Design review of a minibinder against a Sphingorhabdus helix-turn-helix protein

The binder covers a mostly helical surface where exposed hydrophobic side chains lie among arginines and a lysine. This surface belongs to a helix-turn-helix domain-containing protein from an unclassified Sphingorhabdus. All structures and binding effects described here are computed, not measured.

Target sequence: MSFVQKEPLVGEMELIGARLNQARLTANLALHEIADRTKISLRFLAAIENDDFSALPGRVYIYGFTRAFARAVGLDEESVVAALQEKMQLAGIEQPVIRHPNG

Starting binder, 94 residues: SEEELREKLRKLAKKIWKKYKKKLKKEIEKKKKEGKLSKEVFFNLWDIEFFANLEEFLKEVEKEGIKVSKEILDEIMEELYDKPRKELKREFLQ

Predicted starting complex, target first:
């Protein structure tokens, strides 16, 4: 069991990395096999599994790598990305530009 | 200056992406010839080749000792990956 000492991106919701890790282990896939399939380096995949998204080079990479990881382990890409988007907004990492028509 | 840095990085990324775009075209034609090309397969190949391009780009940036902010990396990724991918996805939905 590994310890996570960094401030997580989530406080109230399921950890995205834990979900990906569980799916990978259920599929009997080593992390390096995910790296081979996705062309994403092992260090970024490990960071994602530990919910250490701050270690990735930017938000577009966070979404793109996580989507590819989810696809490789057989999870629903849209479900995982939606959960990630929600966590990123709650953590203040992503600030979407939203126009409200009530003005 | 920061503007000069952005332009230098954009040129480097485009140069590297040209190489992987050629490989992507080859893989797409292979799948099309096999009768196995779908929207899902197309975007999976797109992601695979772009991620390989990105790893080479990050390696080259590191080699030259260039310090790049995540903001600048995101700008480059939006231009070369995200925006073209969204446009292609819209075309498939028509």
């Amino acid at each position: 069991m590994s310890f996570v000492q960094k401030e997580p991106l989530v406080g109230e919701m399921e950890l995205i990395g834990a979900r990906l890790n569980q799916a990978r282990l259920t599929a009997n896939l080593a992390l390096h096999e995910i790296a081979d399939r996705t062309k994403i380096s092992l260090r970024f995949l490990a960071a994602i599994e530990n919910d250490d998204f701050s270690a990735l080079p930017g938000r577009v990479y966070i979404y793109g790598f996580t989507r590819a990881f989810a696809r490789a382990v057989g999870l629903d890409e849209e479900s995982v990305v939606a959960a990630l988007q929600e966590k990123m907004q709650l953590a203040g990492i992503e600030q979407p530009v939203i126009r409200h028509p009530n003005g | 200056s920061e503007e000069e840095l952005r332009e230098k990085l954009r040129k480097l990324a485009k140069k590297i992406w040209k190489k992987y775009k050629k490989k992507l075209k080859k893989e797409i034609e292979k799948k099309k010839k096999e009768g196995k090309l779908s929207k899902e397969v197309f975007f999976n190949l797109w992601d695979i080749e772009f991620f390989a391009n990105l790893e080479e780009f990050l390696k080259e940036v590191e080699k030259e000792g260039i310090k790049v902010s995540k903001e600048i990396l995101d700008e480059i990724m939006e231009e070369l990956y995200d925006k073209p991918r969204k446009e292609l996805k819209r075309e498939f939905l028509q």

The binder's helix 2 sets Phe51 and Leu54 against the patch around target Tyr61 and Phe65, and pairs Asp47 with target Arg71. Helix 3 reaches from target Pro57 across Val60 to Arg67. Every edit is to the binder, and each round is compared with the current lead, initially the starting design.

Round 1. Leu73→Val and Met77→Ile change helix 3, where the leucine touches target Pro57 and Tyr61 and the methionine touches target Val60 and Tyr61. Swapped into the current lead, they are predicted to impair binding severely. The variant cannot be placed reliably on the target. Shorter, β-branched side chains may lose reach and suit the helix less well.

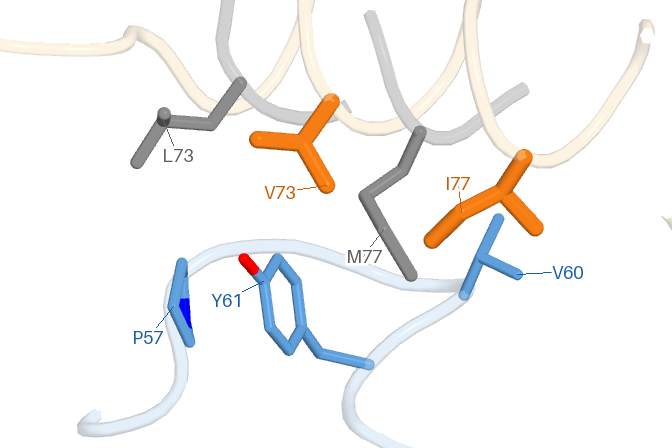
Met77→Ile and Leu73→Val near target Pro57, Val60 and Tyr61, with old side chains gray, new ones orange and target residues blue. Each close-up shows one of several predicted models, with close polar atoms joined by dashes; the discussion ignores those that don't recur across predictions.

Round 2. Phe51→Ile and Glu55→His alter helix 2. The phenylalanine lies against target Lys39, Ile40, Gly64, Phe65 and Ala68, while the glutamate grazes target Lys39, Ser41 and Phe44. Swap in both and the design ends up a weaker predicted binder. The binder shifts, its Ile51 loses target Lys39, and its His55 hydrogen-bonds to that lysine's backbone. The new bond may not repay the loss of a broad aromatic face.

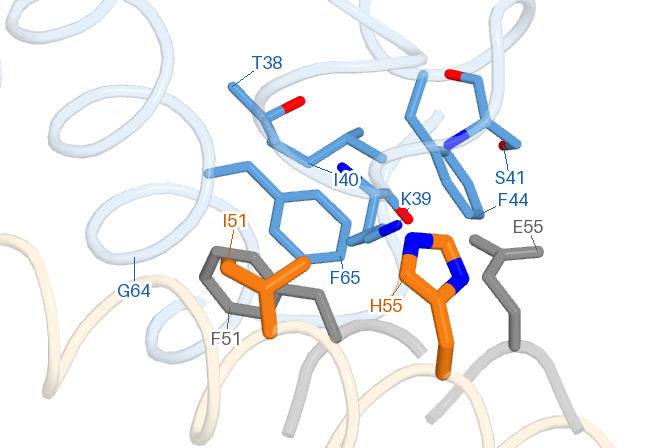
Phe51→Ile and Glu55→His beside target Lys39, Ile40, Ser41 and Phe65.

Round 3. Leu54→Val shortens a side chain touching target Tyr61 and Phe65, and Leu73→Glu charges one touching target Pro57 and Tyr61. The pair appears highly detrimental to modelled binding. No dependable complex emerges, perhaps because both edits reduce the hydrophobic cover over target Tyr61.

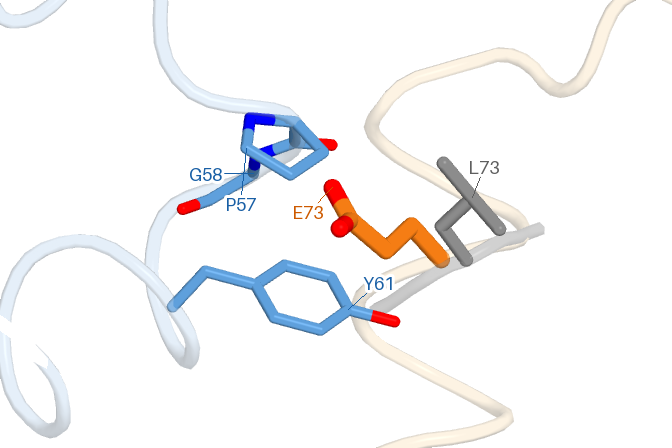
Leu73→Glu overlaid on the lead's pose, near target Pro57, Gly58 and Tyr61.

Round 4. Met77→Ile alone replaces the methionine resting on target Val60 and Tyr61. For this variant, the predicted strength of binding shrinks, so the starting design remains the lead. The variant's placement is uncertain, but a flexible, unbranched chain plausibly fits here better than isoleucine.

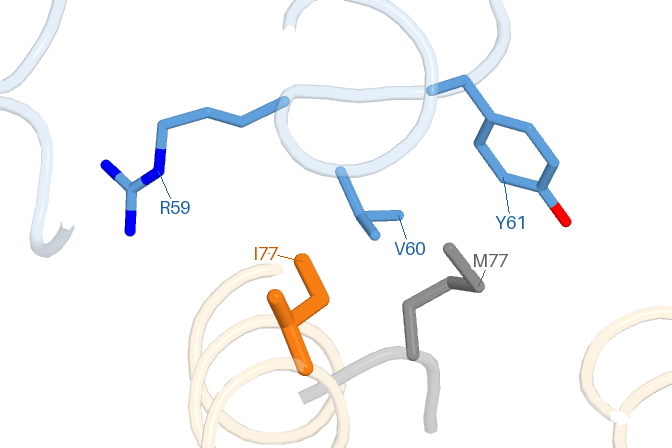
Met77→Ile near target Arg59, Val60 and Tyr61.

Round 5. Asn44→Thr replaces a helix 2 residue hydrogen-bonded to target Arg71, and Glu78→Leu replaces a helix 3 residue that only brushes target Val60. The modelled complex is likely tighter, and this variant becomes the current lead. In a shifted pose, Leu78 settles against target Arg59 and Val60, while Thr44 makes little contact. Binder Phe43 and Phe50 now reach target Arg71 and Val60 respectively, and binder Phe51 trades target Ile40 and Ala68 for Tyr61. Leucine may help by extending the hydrophobic interface, though neither edit is tested alone.

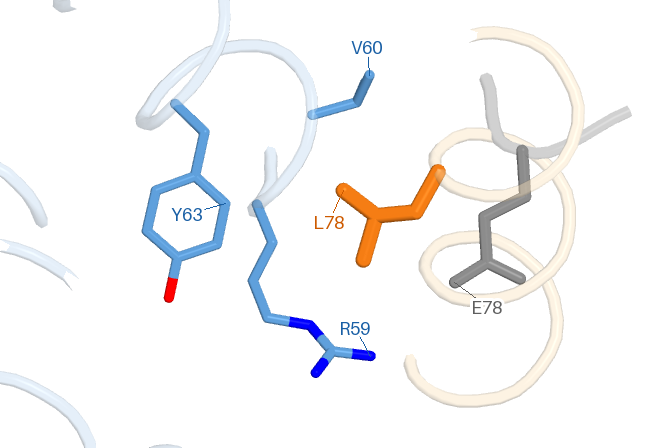
Glu78→Leu beside target Arg59, Val60 and Tyr63.

Round 6. Arg85→Trp removes a helix 3 arginine that sits near the like charges of target Arg67 and Arg71 and forms a salt bridge with target Glu77. Put simply, the edit is expected to make the binder stick far less tightly. No clear binding position is found. The lost bridge or the added bulk may outweigh any relief from repulsion.

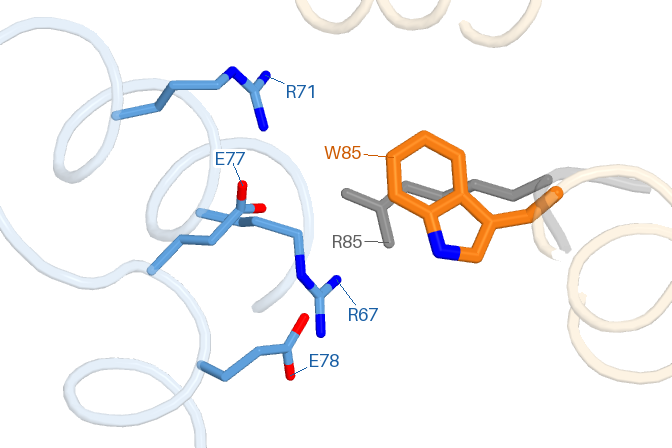
Arg85→Trp overlaid on the lead's pose, among target Arg67, Arg71, Glu77 and Glu78.

Round 7. Leu78→Lys changes the contact with target Arg59 and Val60, and Arg85→Lys changes the partner of target Glu77. Introduced into the current lead, they greatly impair computed binding. The complex is unresolved. A lysine at 78 could repel target Arg59, while one at 85 keeps the charge but may lack arginine's reach.

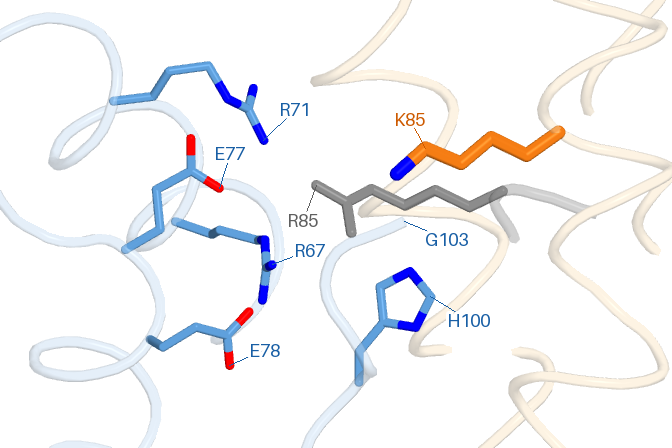
Arg85→Lys among target Arg67, Arg71, Glu77 and Glu78.

Round 8. Thr44→Gln lengthens a residue skimming target Arg37 and Arg71, and Phe51→Lys replaces the ring covering target Val60, Tyr61, Gly64 and Phe65. With both swapped in, the binder ends up much weaker in the prediction. It finds no convincing seat, possibly because burying a charge in this hydrophobic patch is costly.

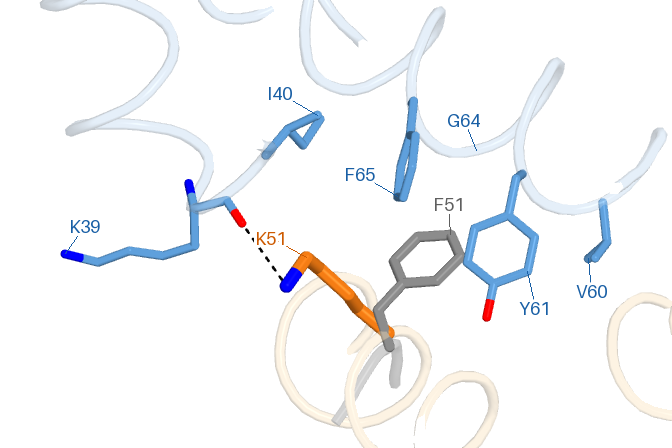
Phe51→Lys near target Val60, Tyr61, Gly64 and Phe65.

Round 9. Asp82→Tyr changes a helix 3 residue with no consistent target contact. The edit appears strongly beneficial to predicted binding and is carried forward. Tyr82 both hydrogen-bonds to target Arg67 and lies against it, and binder Glu71 gains a salt bridge to target Arg59. Tyrosine probably suits Arg67 by offering a flat surface and a hydroxyl where aspartate falls short.

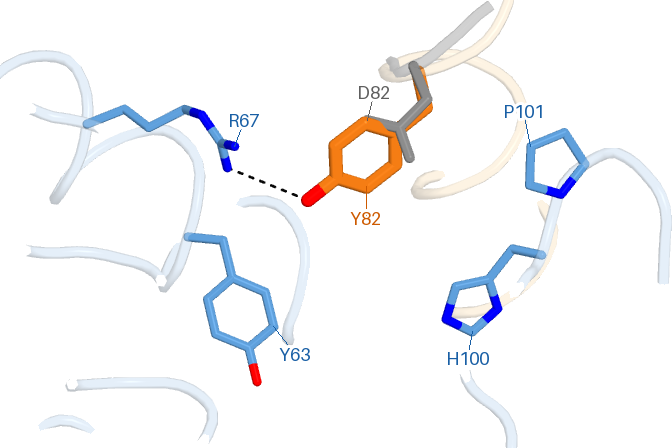
Asp82→Tyr beside target Tyr63, Arg67, His100 and Pro101.

Round 10. Met77→Ile is made in the new lead, where the methionine touches only target Val60. The computed strength of binding shrinks. Isoleucine touches the same residue, so the contacts do not explain the loss, although its lower helix propensity could.

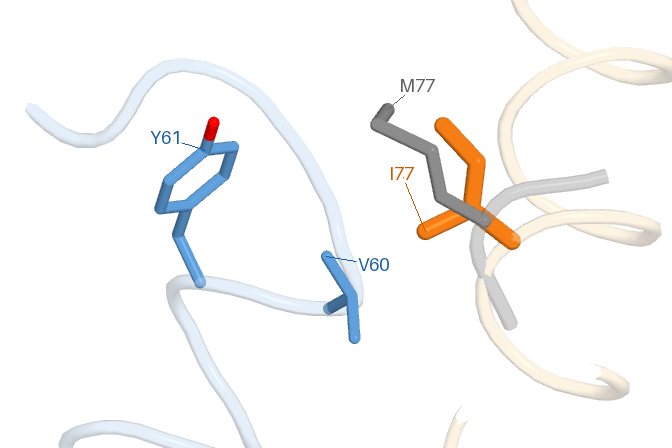
Met77→Ile beside target Val60 and Tyr61.

Round 11. Leu78→Glu restores the original acid where leucine meets target Arg59 and Val60, and Glu91→Lys reverses a helix 3 charge with no lasting target contact. The predicted complex is likely far looser than the lead's. Its geometry is uncertain, but as in round 7, a charge at 78 may spoil nonpolar packing.

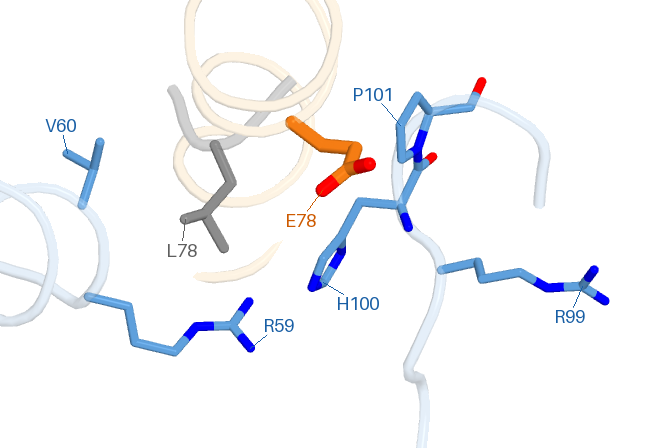
Leu78→Glu overlaid on the lead's pose, near target Arg59 and Val60.

Round 12. Leu54→Phe enlarges a residue touching target Tyr61, and Glu71→Arg reverses the binder charge paired with target Arg59. In short, they make the modelled binder stick much less tightly. With no trustworthy structure to inspect, crowding by the ring and repulsion from target Arg59 both remain possible causes.

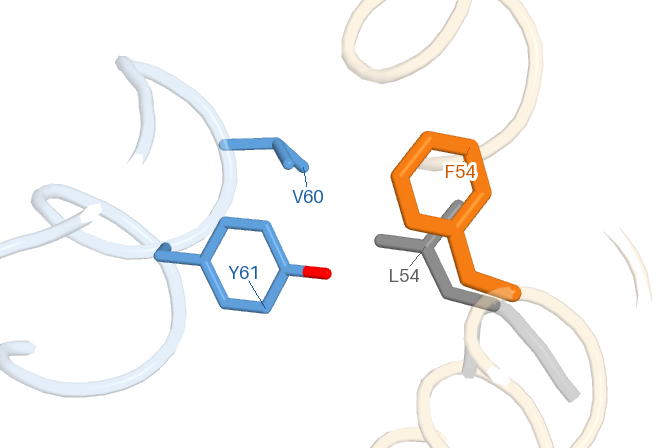
Leu54→Phe overlaid on the lead's pose, near target Val60 and Tyr61.

Round 13. Phe43→Ala trims a helix 2 residue that holds target Arg71 through packing and a backbone hydrogen bond, while Glu71→Arg again replaces the partner of target Arg59. Placed in the current lead, they impair predicted binding. Ala43 still touches target Arg71, but the hydrogen bond and the salt bridge disappear, and binder Tyr81 stops packing against target Arg67. Either edit could be responsible.

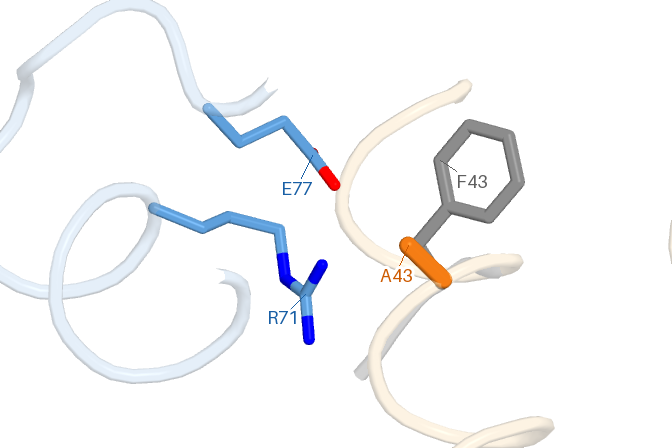
Phe43→Ala near target Arg71 and Glu77.

Round 14. Trp46→Phe in helix 2 and Pro84→Arg in helix 3 replace residues that make no regular contact with the target. Swap them in and the design ends up a stronger predicted binder, becoming the current lead. Neither new residue engages the target, but binder Leu54 gains contact with target Val60, binder Tyr81 with target Gly64, and binder Asp74 hydrogen-bonds to the backbone of target Arg59. The effect seems indirect, perhaps because removing proline steadies helix 3, though Phe46 may also contribute.

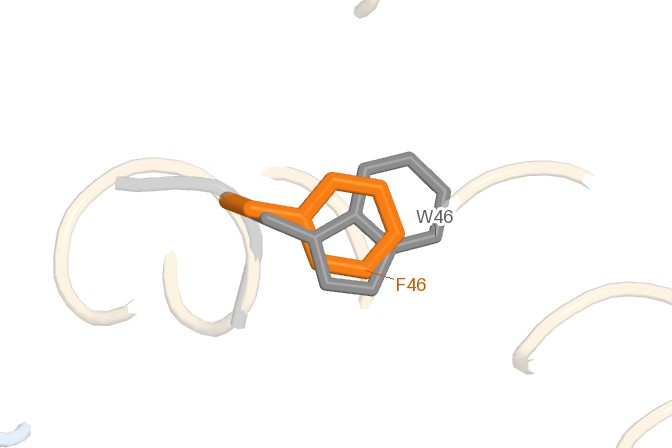
Trp46→Phe, with no target residue close enough to draw.

Round 15. Phe51→Asn replaces the ring on target Val60, Tyr61, Gly64 and Phe65, and Tyr82→Asp replaces the ring on target Arg67. Together they appear severely detrimental to computed binding. No reliable arrangement is found. Both aromatic residues probably matter, in line with rounds 2, 8 and 9.

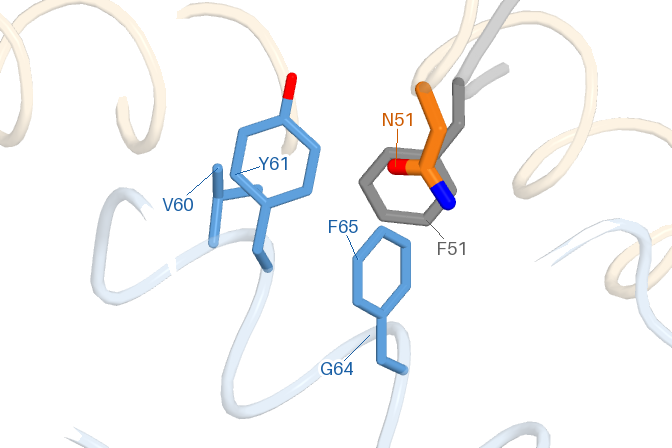
Phe51→Asn near target Val60, Tyr61, Gly64 and Phe65.

Round 16. Glu40→Arg and Phe43→Leu change helix 2 residues that both lean on target Arg71, the phenylalanine adding a backbone hydrogen bond. For this variant, the expected strength of binding shrinks sharply. Both replacements still touch that arginine, but the hydrogen bond is absent and binder Tyr81 leaves target Gly64. Positive charge beside target Arg71 may compound the loss of the ring.

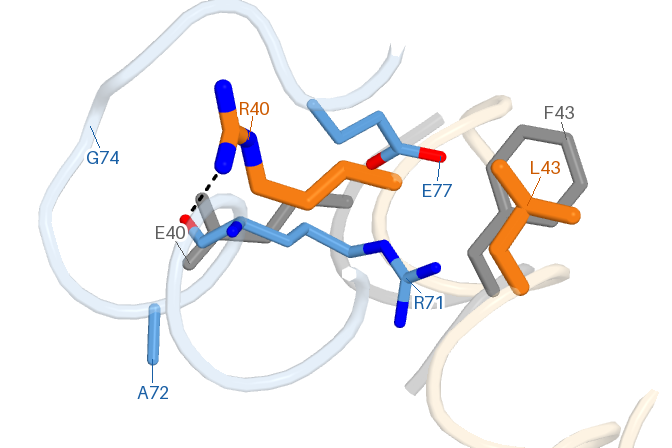
Glu40→Arg and Phe43→Leu near target Arg71, Ala72, Gly74 and Glu77.

Round 17. Asp47→Trp replaces the helix 2 acid that forms a salt bridge with target Arg71. The modelled complex is likely much looser than the lead's. Trp47 rests on target Arg67 instead and the pose moves, separating binder Phe43 from target Arg71 and binder Leu54 from target Val60. The small acid probably helps hold helix 2 in register.

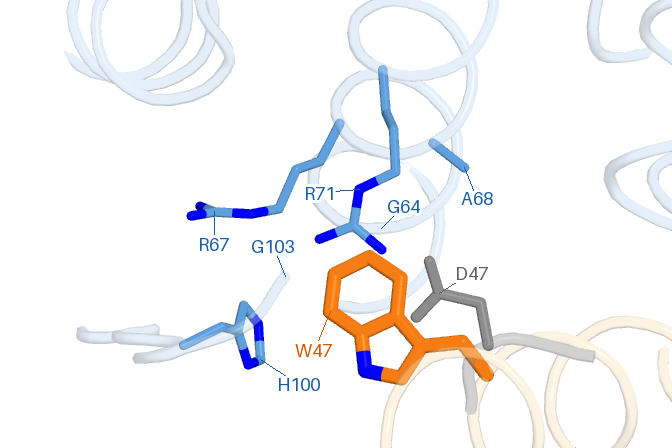
Asp47→Trp among target Gly64, Arg67, Ala68 and Arg71.

The best design overall is the round 14 lead, carrying Asn44→Thr, Trp46→Phe, Glu78→Leu, Asp82→Tyr and Pro84→Arg. It is predicted to bind far better than the start, and its interface is modelled with confidence.

Final binder: SEEELREKLRKLAKKIWKKYKKKLKKEIEKKKKEGKLSKEVFFTLFDIEFFANLEEFLKEVEKEGIKVSKEILDEIMLELYYKRRKELKREFLQ

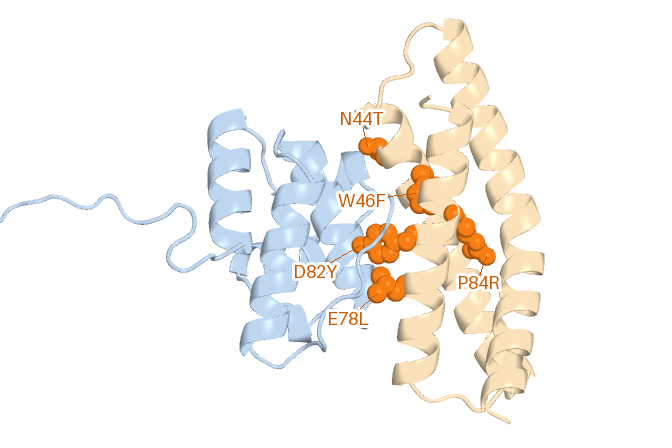
The final complex, with the target pale blue, the binder pale orange and side chains that differ from the start as orange spheres.

Against this target, the predictions favor a hydrophobic center over target Val60, Tyr61, Gly64 and Phe65. The binder supplies it with aromatic rings at 50, 51 and 81, leucines at 54 and 78, and methionine in preference to isoleucine at 77.

Around that center, they favor partners for the target's arginines. Target Arg71 takes an acid at binder position 47, supported by Glu40, Phe43 and Thr44, which hydrogen-bonds to it in the final model. Target Arg67 takes tyrosine at 82, and target Arg59 ends up paired with binder Asp74. Binder Arg85 bridges to target Glu77 and Glu78 and seems worth keeping despite its positive neighbors. Away from the interface, binder Phe46 and Arg84 are favored as a pair.

Single edits argue against tryptophan at 47 or 85 and isoleucine at 77. Paired edits, which assign blame less surely, suggest avoiding polar or charged side chains at 51, 73 and 78, and positive charges at binder positions 40 and 71, near the target's own arginines.